The starting design is a 120-residue nanobody against a transcriptional antiterminator from Gammaproteobacteria.

Target sequence: MTNNYQPIDCSAHDILLEVATFQRTVEIVFRDEAGQIQAFHDRIRDVFTRAGEEFLLLGRGQLIRLDHLILVDGKPVTQGGKVSA

Starting nanobody: QVQLVESGGALVQPGGSLRLSCAASGFTSRVLSMSWYRQAPGKEREWVAAIYWIGGSTSYEDSVKGRFTISRDDARNTVYLQMNSLKPEDTAVYYCARLDVDEGVVYSYWGQGTQVTVSS

Here is the predicted structure of the unmutated complex.
């Protein structure tokens, strides 16, 4: 993946904050550092900024840069996720 | 074209068992995961269990661990939820959900649900 961080939009950020606030276990779909799509269920412990980039801290201790997220709680975070009927 | 169909929901007594099925048809893209969710009247939909094709792992929400088992039958394109030691709190509409990937894009699909009622 490139190192060009792209901030997610406000509505997607609100999804992450709501999940974190209520400590819900949700499906998190993301692209890992090797470019592979990964998925599992976990909770969000924190959302924070480091050096101008935003990160998600999972219950398992893993960090994911927000622009690598695809879907959280069945909702798109970036353009790589779509909800179909 | 593509379809997820849940079946097996029923009325059962507390302590009983039930097996739900989710049959997938018409899908041509690669499956990433299939999951069960449930929604009780007046409550938000909540995750119950998931099975992942990458890594082959399963995971469960805490309240169902040890009682529910998710499994898959790839030959039949079907995922199951074996529910044992059922409690009134398990009463809900159970939904099947599926994630696919196609050319790097992840797609999310939902079934219509099957009613499970645990009542004495």

Residues are numbered sequentially along each chain, without an antibody numbering scheme. However plausible, all structures and binding effects here are computed predictions, not measurements.

The binder's CDR3 runs alongside the target's C-terminal stretch, with Val106 and Ser108 making backbone hydrogen bonds to target Gly80, Lys82 and Ser84. Binder Val106 also rests against target Val29, Ile37 and Ile70, and the binder's Gly104 backbone bonds to target Arg31. Target Glu27 meets binder Ser33 and Leu99, while target His41 forms hydrogen bonds with binder Tyr37, Trp47 and Tyr52.

Each variant mutates the binder and is compared with the reference, the best design so far, initially this one.

## Variant 1: Gly104Glu + Tyr109Leu

With Gly104Glu + Tyr109Leu, the binder's predicted hold on the target is essentially unchanged. In CDR3, Glu104 trades a backbone hydrogen bond to target Arg31 for a salt bridge, and Leu109 lies against target Ser84 as the tyrosine does. Binder Val101 loses contact with target Ile37. Neither mutation is kept.

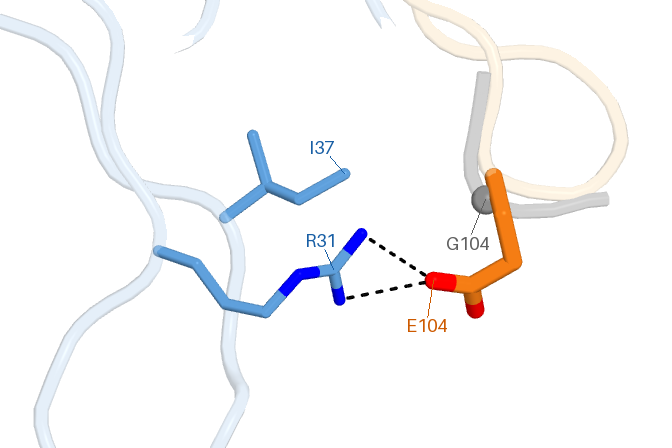
Gly104Glu beside target Arg31 and Ile37, with the old side chain gray, the new one orange and target residues blue. Throughout, dashed lines are the polar contacts of just the one model drawn; the text counts only contacts that most of the models share.

## Variant 2: Ser108Leu

In this model, Ser108Leu appears to leave the nanobody better at binding the target. This CDR3 position keeps its backbone bonds to target Lys82 and Ser84, and its side chain now reaches target Leu71, Gly74 and Val83. Covering that nonpolar patch probably explains the gain. The variant becomes the reference.

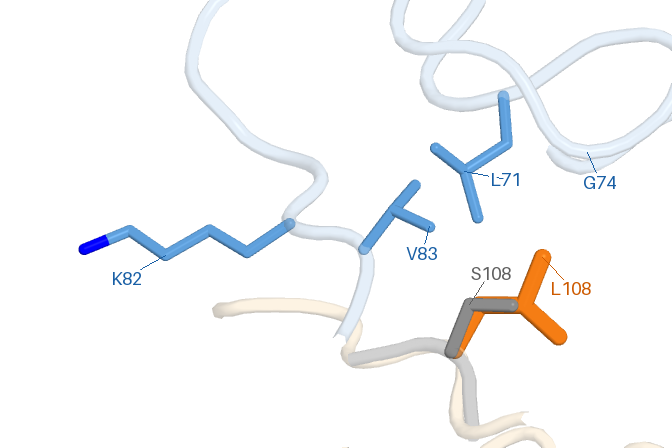
Ser108Leu with target Leu71, Gly74, Lys82 and Val83.

## Variant 3: Gly104Glu

As a variant of the reference, Gly104Glu is predicted to be about equally effective. This time the glutamate keeps the backbone bond to target Arg31 and adds the salt bridge. The charge pair may only repay the cost of shedding water and restraining a flexible side chain. Gly104 stays.

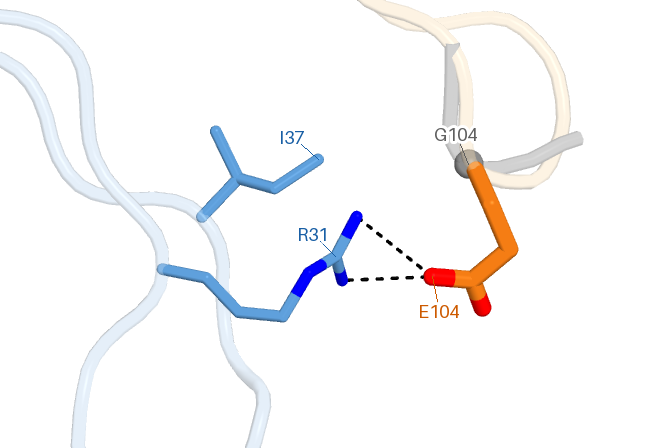
Gly104Glu near target Arg31 and Ile37.

## Variant 4: Leu32Tyr + Leu108Ser

With Leu32Tyr + Leu108Ser, the modelled hold loosens sharply. The pose shifts, and binder Ser108 only grazes target Leu71, without the leucine's packing or backbone bonds. In CDR1, Tyr32 gives up a marginal contact with target Ile37 and finds no lasting partner. The loss exceeds the earlier gain from Leu108, so the tyrosine may contribute too. Both are dropped.

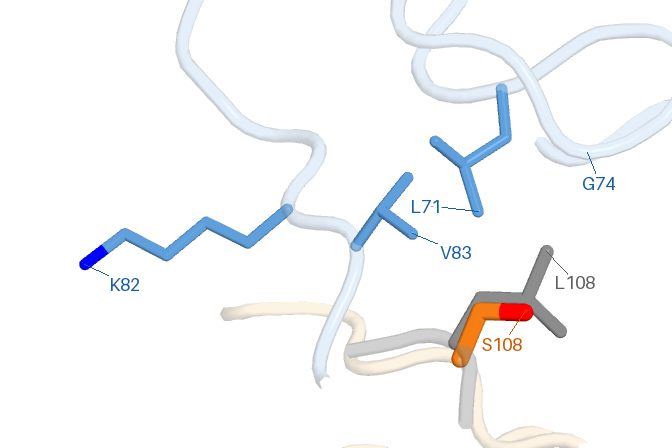
Leu108Ser with target Leu71, Gly74, Lys82 and Val83.

## Variant 5: Val106His + Tyr107Asp

In this model, Val106His + Tyr107Asp appears to make binding far worse. The variant cannot be placed reliably, so its contacts are unknown. In the reference, binder Val106 occupies a hydrophobic patch and Tyr107 lies along target Lys82. A larger, polar histidine plausibly fits that patch poorly, and aspartate lacks the tyrosine's broad packing surface. The reference stands.

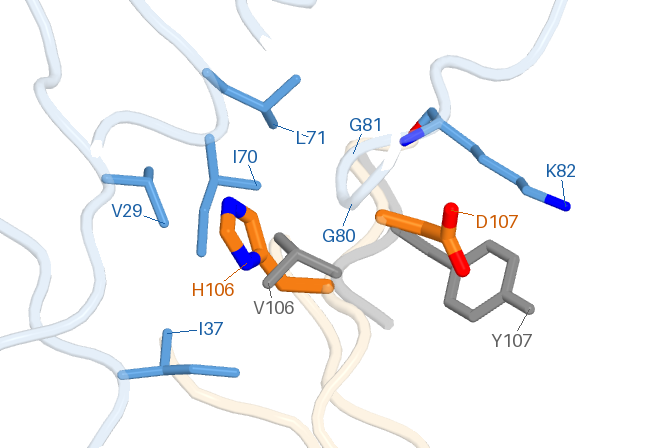
Val106His + Tyr107Asp laid onto the reference pose, near target Val29, Ile37, Ile70 and Lys82.

## Variant 6: Ser59Gln + Val106Lys

Ser59Gln + Val106Lys is predicted to be a much weaker binder than the reference. No dependable pose emerges. Ser59, in CDR2, only brushes target His41 in the reference, so the likelier cause is a lysine charge among target Val29, Ile37 and Ile70, though the pair does not isolate it. Neither is kept.

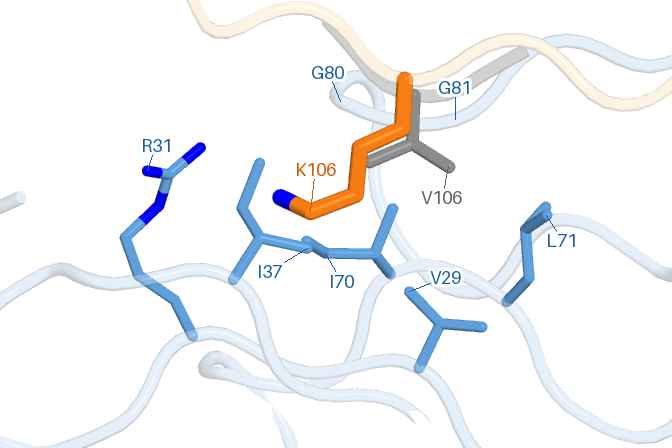
Val106Lys laid onto the reference pose, near target Val29, Ile37, Ile70 and Leu71.

## Variant 7: Leu99Asp + Leu108Ile

With Leu99Asp + Leu108Ile, the computed hold loosens. Binder Ile108 reproduces the leucine's contacts, whereas CDR3 position 99 exchanges packing against target Val29 for a negative charge close to target Glu27. Repulsion between the acids is the more likely explanation. The pair is set aside.

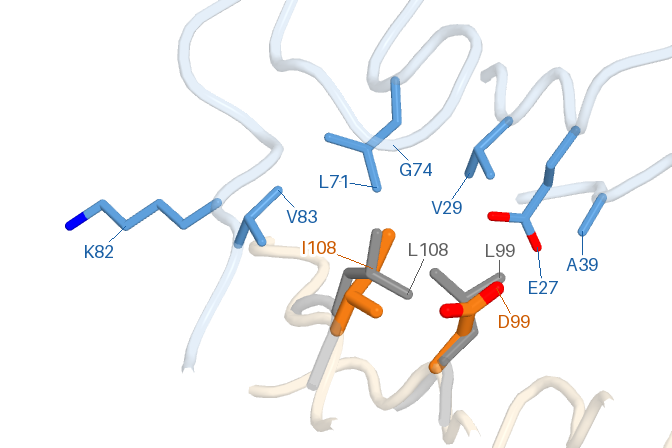
Leu99Asp + Leu108Ile with target Glu27, Val29, Leu71 and Val83.

## Variant 8: Ser59Asn

In this model, Ser59Asn appears to leave binding no better or worse. Like serine, the asparagine only skims target His41. Binder Tyr52 regains a hydrogen bond to that residue's backbone, without evident benefit. The reference keeps Ser59.

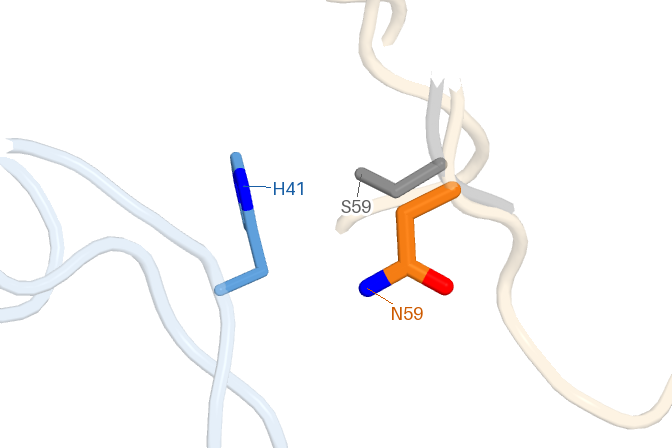
Ser59Asn beside target His41.

## Variant 9: Ala50Asp + Leu99Phe

As a variant of the reference, Ala50Asp + Leu99Phe is expected to bind far more weakly. Its placement is too uncertain to assign contacts. In the reference, CDR2 Ala50 lightly touches target His41 and binder Leu99 meets target Val29. A buried charge at the first site or a crowding ring at the second could disrupt the fit. Both are discarded.

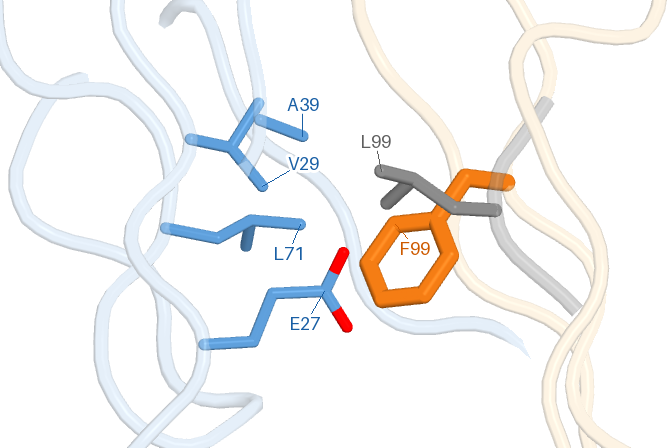
Leu99Phe with target Glu27, Val29, Ala39 and Leu71.

## Variant 10: Ser33Ile + Leu108Trp

With Ser33Ile + Leu108Trp, the predicted hold stays about the same. In CDR1, Ile33 loses the hydrogen bond to target Glu27 and leans on target Ala39, but binder Ser35 and Tyr37 now bond to that glutamate, perhaps compensating. Binder Trp108 retains the backbone bonds and covers target Leu71 and Val83, suggesting room for bulk there. The reference is unchanged.

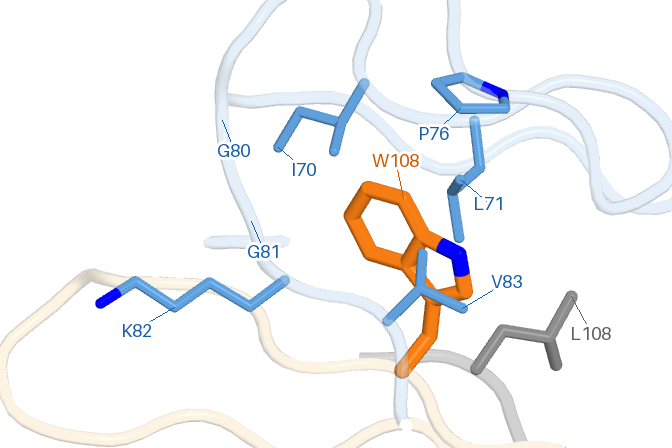
Leu108Trp with target Ile70, Leu71, Lys82 and Val83.

## Variant 11: Ser33Thr + Gly104Asn

In this model, Ser33Thr + Gly104Asn appears to improve binding. Binder Thr33 preserves the hydrogen bond to target Glu27, and Asn104 the backbone bond to target Arg31. The new contacts arise in CDR2, where Ala50 and Tyr52 settle against target His41 and Tyr52 bonds to the backbone of target Ala39. The binder may seat more closely, but neither mutation can be credited alone. Both enter the reference.

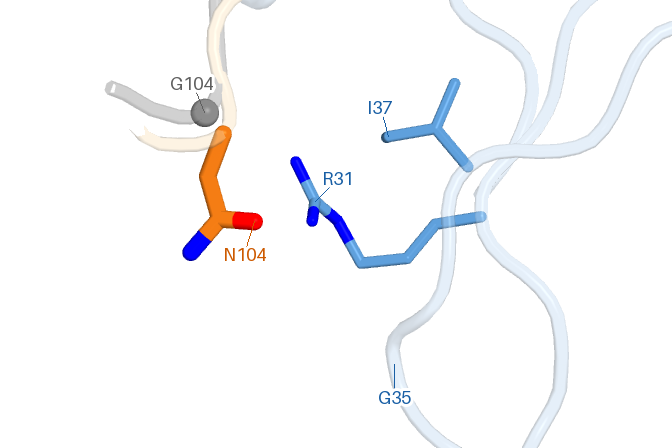
Gly104Asn with target Arg31, Gly35 and Ile37.

## Variant 12: Leu99His + Val106Thr

Leu99His + Val106Thr is modelled as a far weaker binder than the reference. It yields no trustworthy pose. Both original side chains touch target Val29, and binder Val106 also meets target Ile37, Ile70 and Leu71. Although threonine preserves valine's shape, both replacements bring polar groups to a hydrophobic surface, which may explain the loss. Neither is kept.

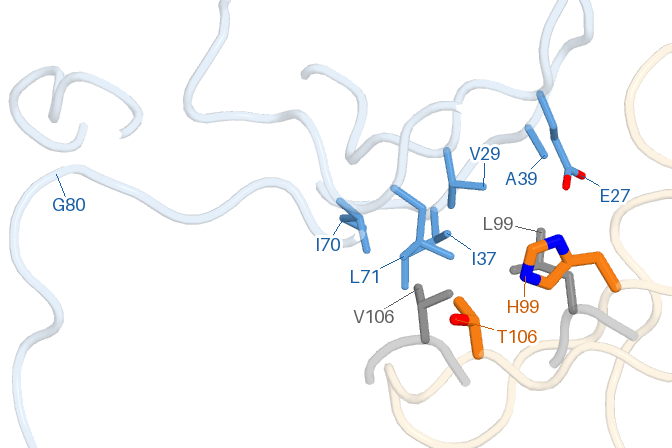
Leu99His + Val106Thr with target Glu27, Val29, Ile37, Ile70 and Leu71.

## Variant 13: Arg30Thr + Tyr52Leu

With Arg30Thr + Tyr52Leu, the predicted hold tightens. The direct contacts do not explain this: CDR1 position 30 has no stable target partner before or after, and binder Leu52 loses the tyrosine's hydrogen bonds, scarcely reaching target Ala39 and His41. Gains elsewhere may matter, as binder Leu32 meets target Ala39, binder Ser35 bonds to target Glu27, and binder Asp62 forms a salt bridge with target Arg43. This becomes the reference.

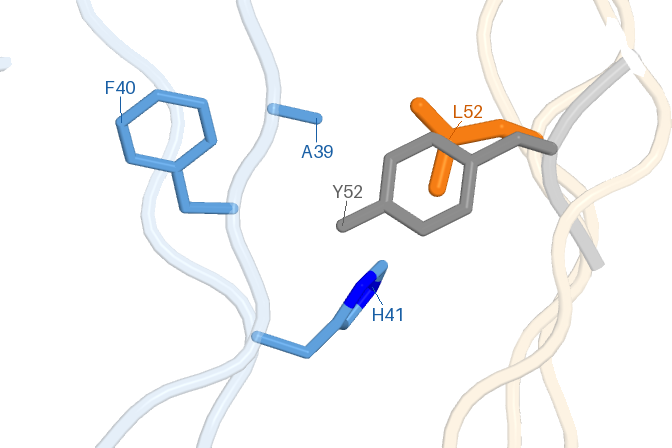
Tyr52Leu with target Ala39, Phe40 and His41.

## Variant 14: Leu52Tyr + Leu108Asp

In this model, Leu52Tyr + Leu108Asp appears to leave binding much worse. Binder Tyr52 recovers hydrogen bonds to target His41. Binder Asp108 forms a salt bridge with target Lys82, but loses the backbone pairing and nonpolar patch and approaches target Glu27, which no longer bonds to binder Thr33 or Ser35. Since earlier references accommodate Tyr52, the aspartate is the likelier main cause. Both are dropped.

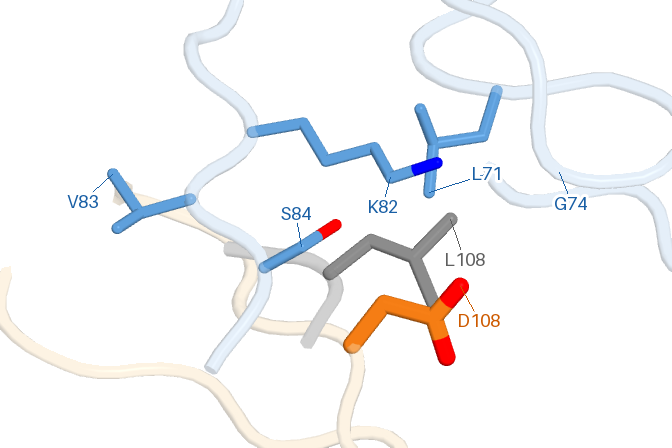
Leu108Asp with target Leu71, Gly74, Lys82, Val83 and Ser84.

## Variant 15: Thr33Glu

As a variant of the reference, Thr33Glu is predicted to be a much weaker binder. A hydroxyl that bonds to target Glu27 gives way to a like charge, and binder Ser35 loses its bond to that residue too. A new hydrogen bond to target His41 apparently cannot offset the repulsion and lost bonds. Thr33 stays.

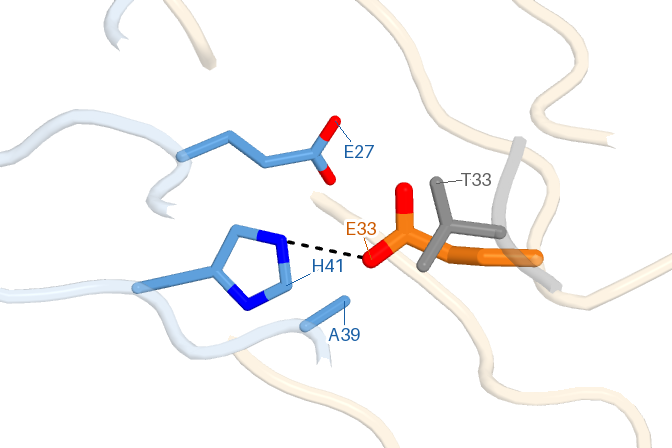
Thr33Glu with target Glu27, Ala39 and His41.

## Variant 16: Tyr109Phe

With Tyr109Phe, the computed hold is effectively unchanged. Either ring rests against target Ser84, suggesting that the hydroxyl is dispensable. The salt bridge from binder Asp62 to target Arg43 disappears at no apparent cost. Tyr109 stays.

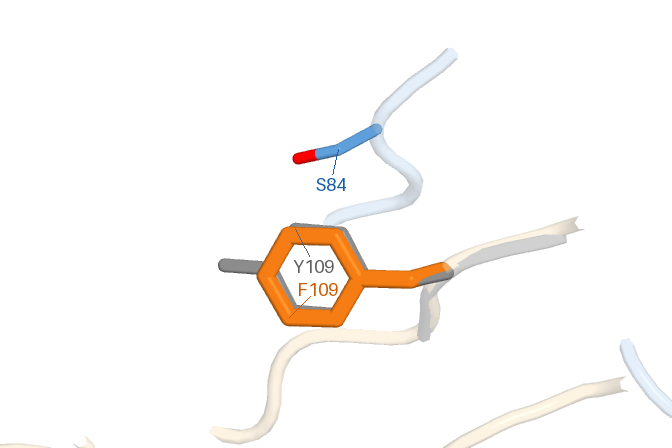
Tyr109Phe beside target Ser84.

## Variant 17: Ser59Asn + Val101Ile

In this model, Ser59Asn + Val101Ile appears neither to help nor to hurt binding. Binder Ser59 by now lies against target His41, and asparagine adds a hydrogen bond to it. In CDR3, Ile101 meets target Ile37 just as valine does, its extra carbon finding no new partner. The reference stands.

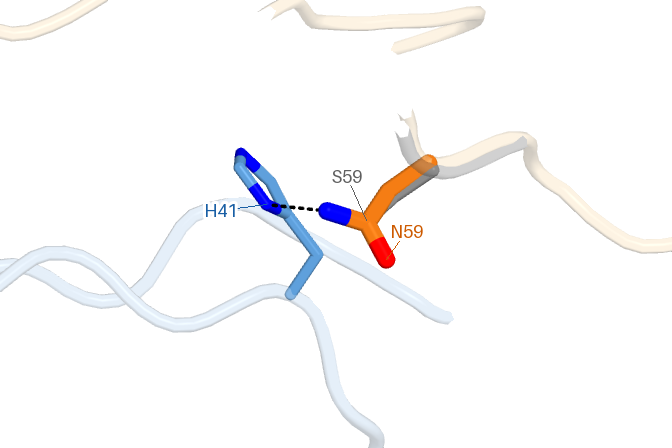
Ser59Asn near target His41.

## Variant 18: Leu32Phe + Leu99Gly

Leu32Phe + Leu99Gly is expected to bind far more weakly than the reference. No reliable complex is found. Glycine removes the side chain lying against target Glu27 and Val29 and may make CDR3 more flexible, while phenylalanine may be too large for the leucine's place at target Ala39. Neither is carried forward.

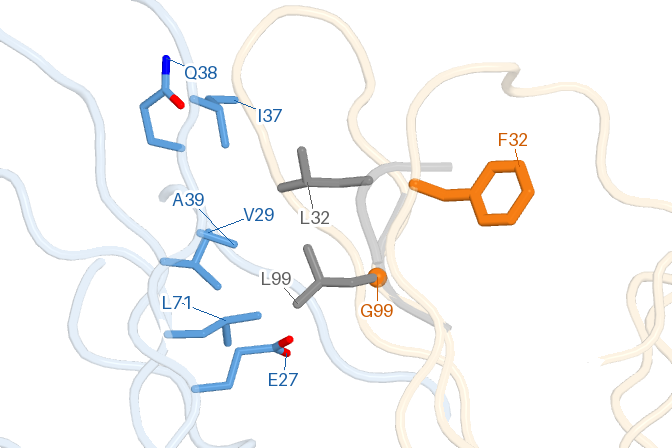
Leu32Phe + Leu99Gly laid onto the reference pose, near target Glu27, Val29, Ile37 and Ala39.

## Variant 19: Ser59Asn + Leu108Ile

With Ser59Asn + Leu108Ile, the modelled hold tightens. Binder Asn59 again bonds to target His41. Binder Ile108 keeps the backbone pairing and the contacts with target Gly74 and Val83, and reaches target Leu71, which the leucine no longer covers in this reference. Binder Val106, Tyr107 and Trp110 also gain packing. The earlier neutral results with Asn59 point toward isoleucine's branched shape, though the gain may need both. Both are kept.

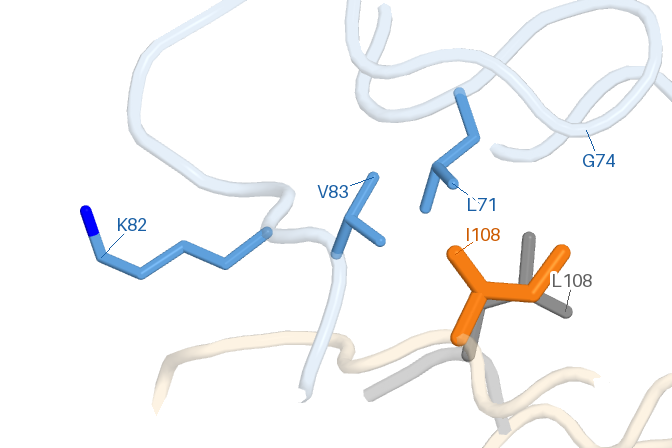
Leu108Ile with target Leu71, Gly74, Lys82 and Val83.

## The resulting design

The best design overall is variant 19, predicted to bind far better than the start. It carries Arg30Thr + Ser33Thr + Tyr52Leu + Ser59Asn + Gly104Asn + Ser108Ile.

Final nanobody: QVQLVESGGALVQPGGSLRLSCAASGFTSTVLTMSWYRQAPGKEREWVAAILWIGGSTNYEDSVKGRFTISRDDARNTVYLQMNSLKPEDTAVYYCARLDVDENVVYIYWGQGTQVTVSS

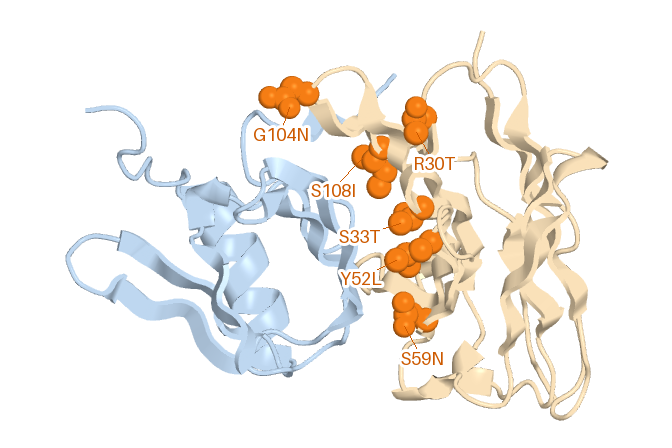
The whole final complex, target pale blue and binder pale orange, with side chains that differ from the start as orange spheres.

## What the target wants

The predictions favor a CDR3 that pairs its backbone with target Gly80, Lys82 and Ser84 and presents nonpolar side chains at binder positions 99, 106 and 108. Leucine suits 99, beside target Glu27 and Val29, and valine suits 106, against target Val29, Ile37, Ile70 and Leu71. Every variant replacing either fares worse, though always with a second mutation present. Position 108 favors isoleucine or leucine over target Leu71, Gly74 and Val83, and seems to tolerate tryptophan.

Around this core, the predictions favor small hydroxyl side chains at binder positions 33 and 35 to meet target Glu27, with binder Trp47, Ala50 and Asn59 surrounding target His41. Binder position 52 need not be aromatic, and 101, 104 and 109 accept the substitutions tried.

The modelled losses argue against acidic side chains near target Glu27, most clearly at binder position 33 and probably at 99 and 108, and against polar or charged groups on the hydrophobic patches. An added salt bridge to target Arg31 brings no predicted gain, so nonpolar packing and backbone pairing deserve priority.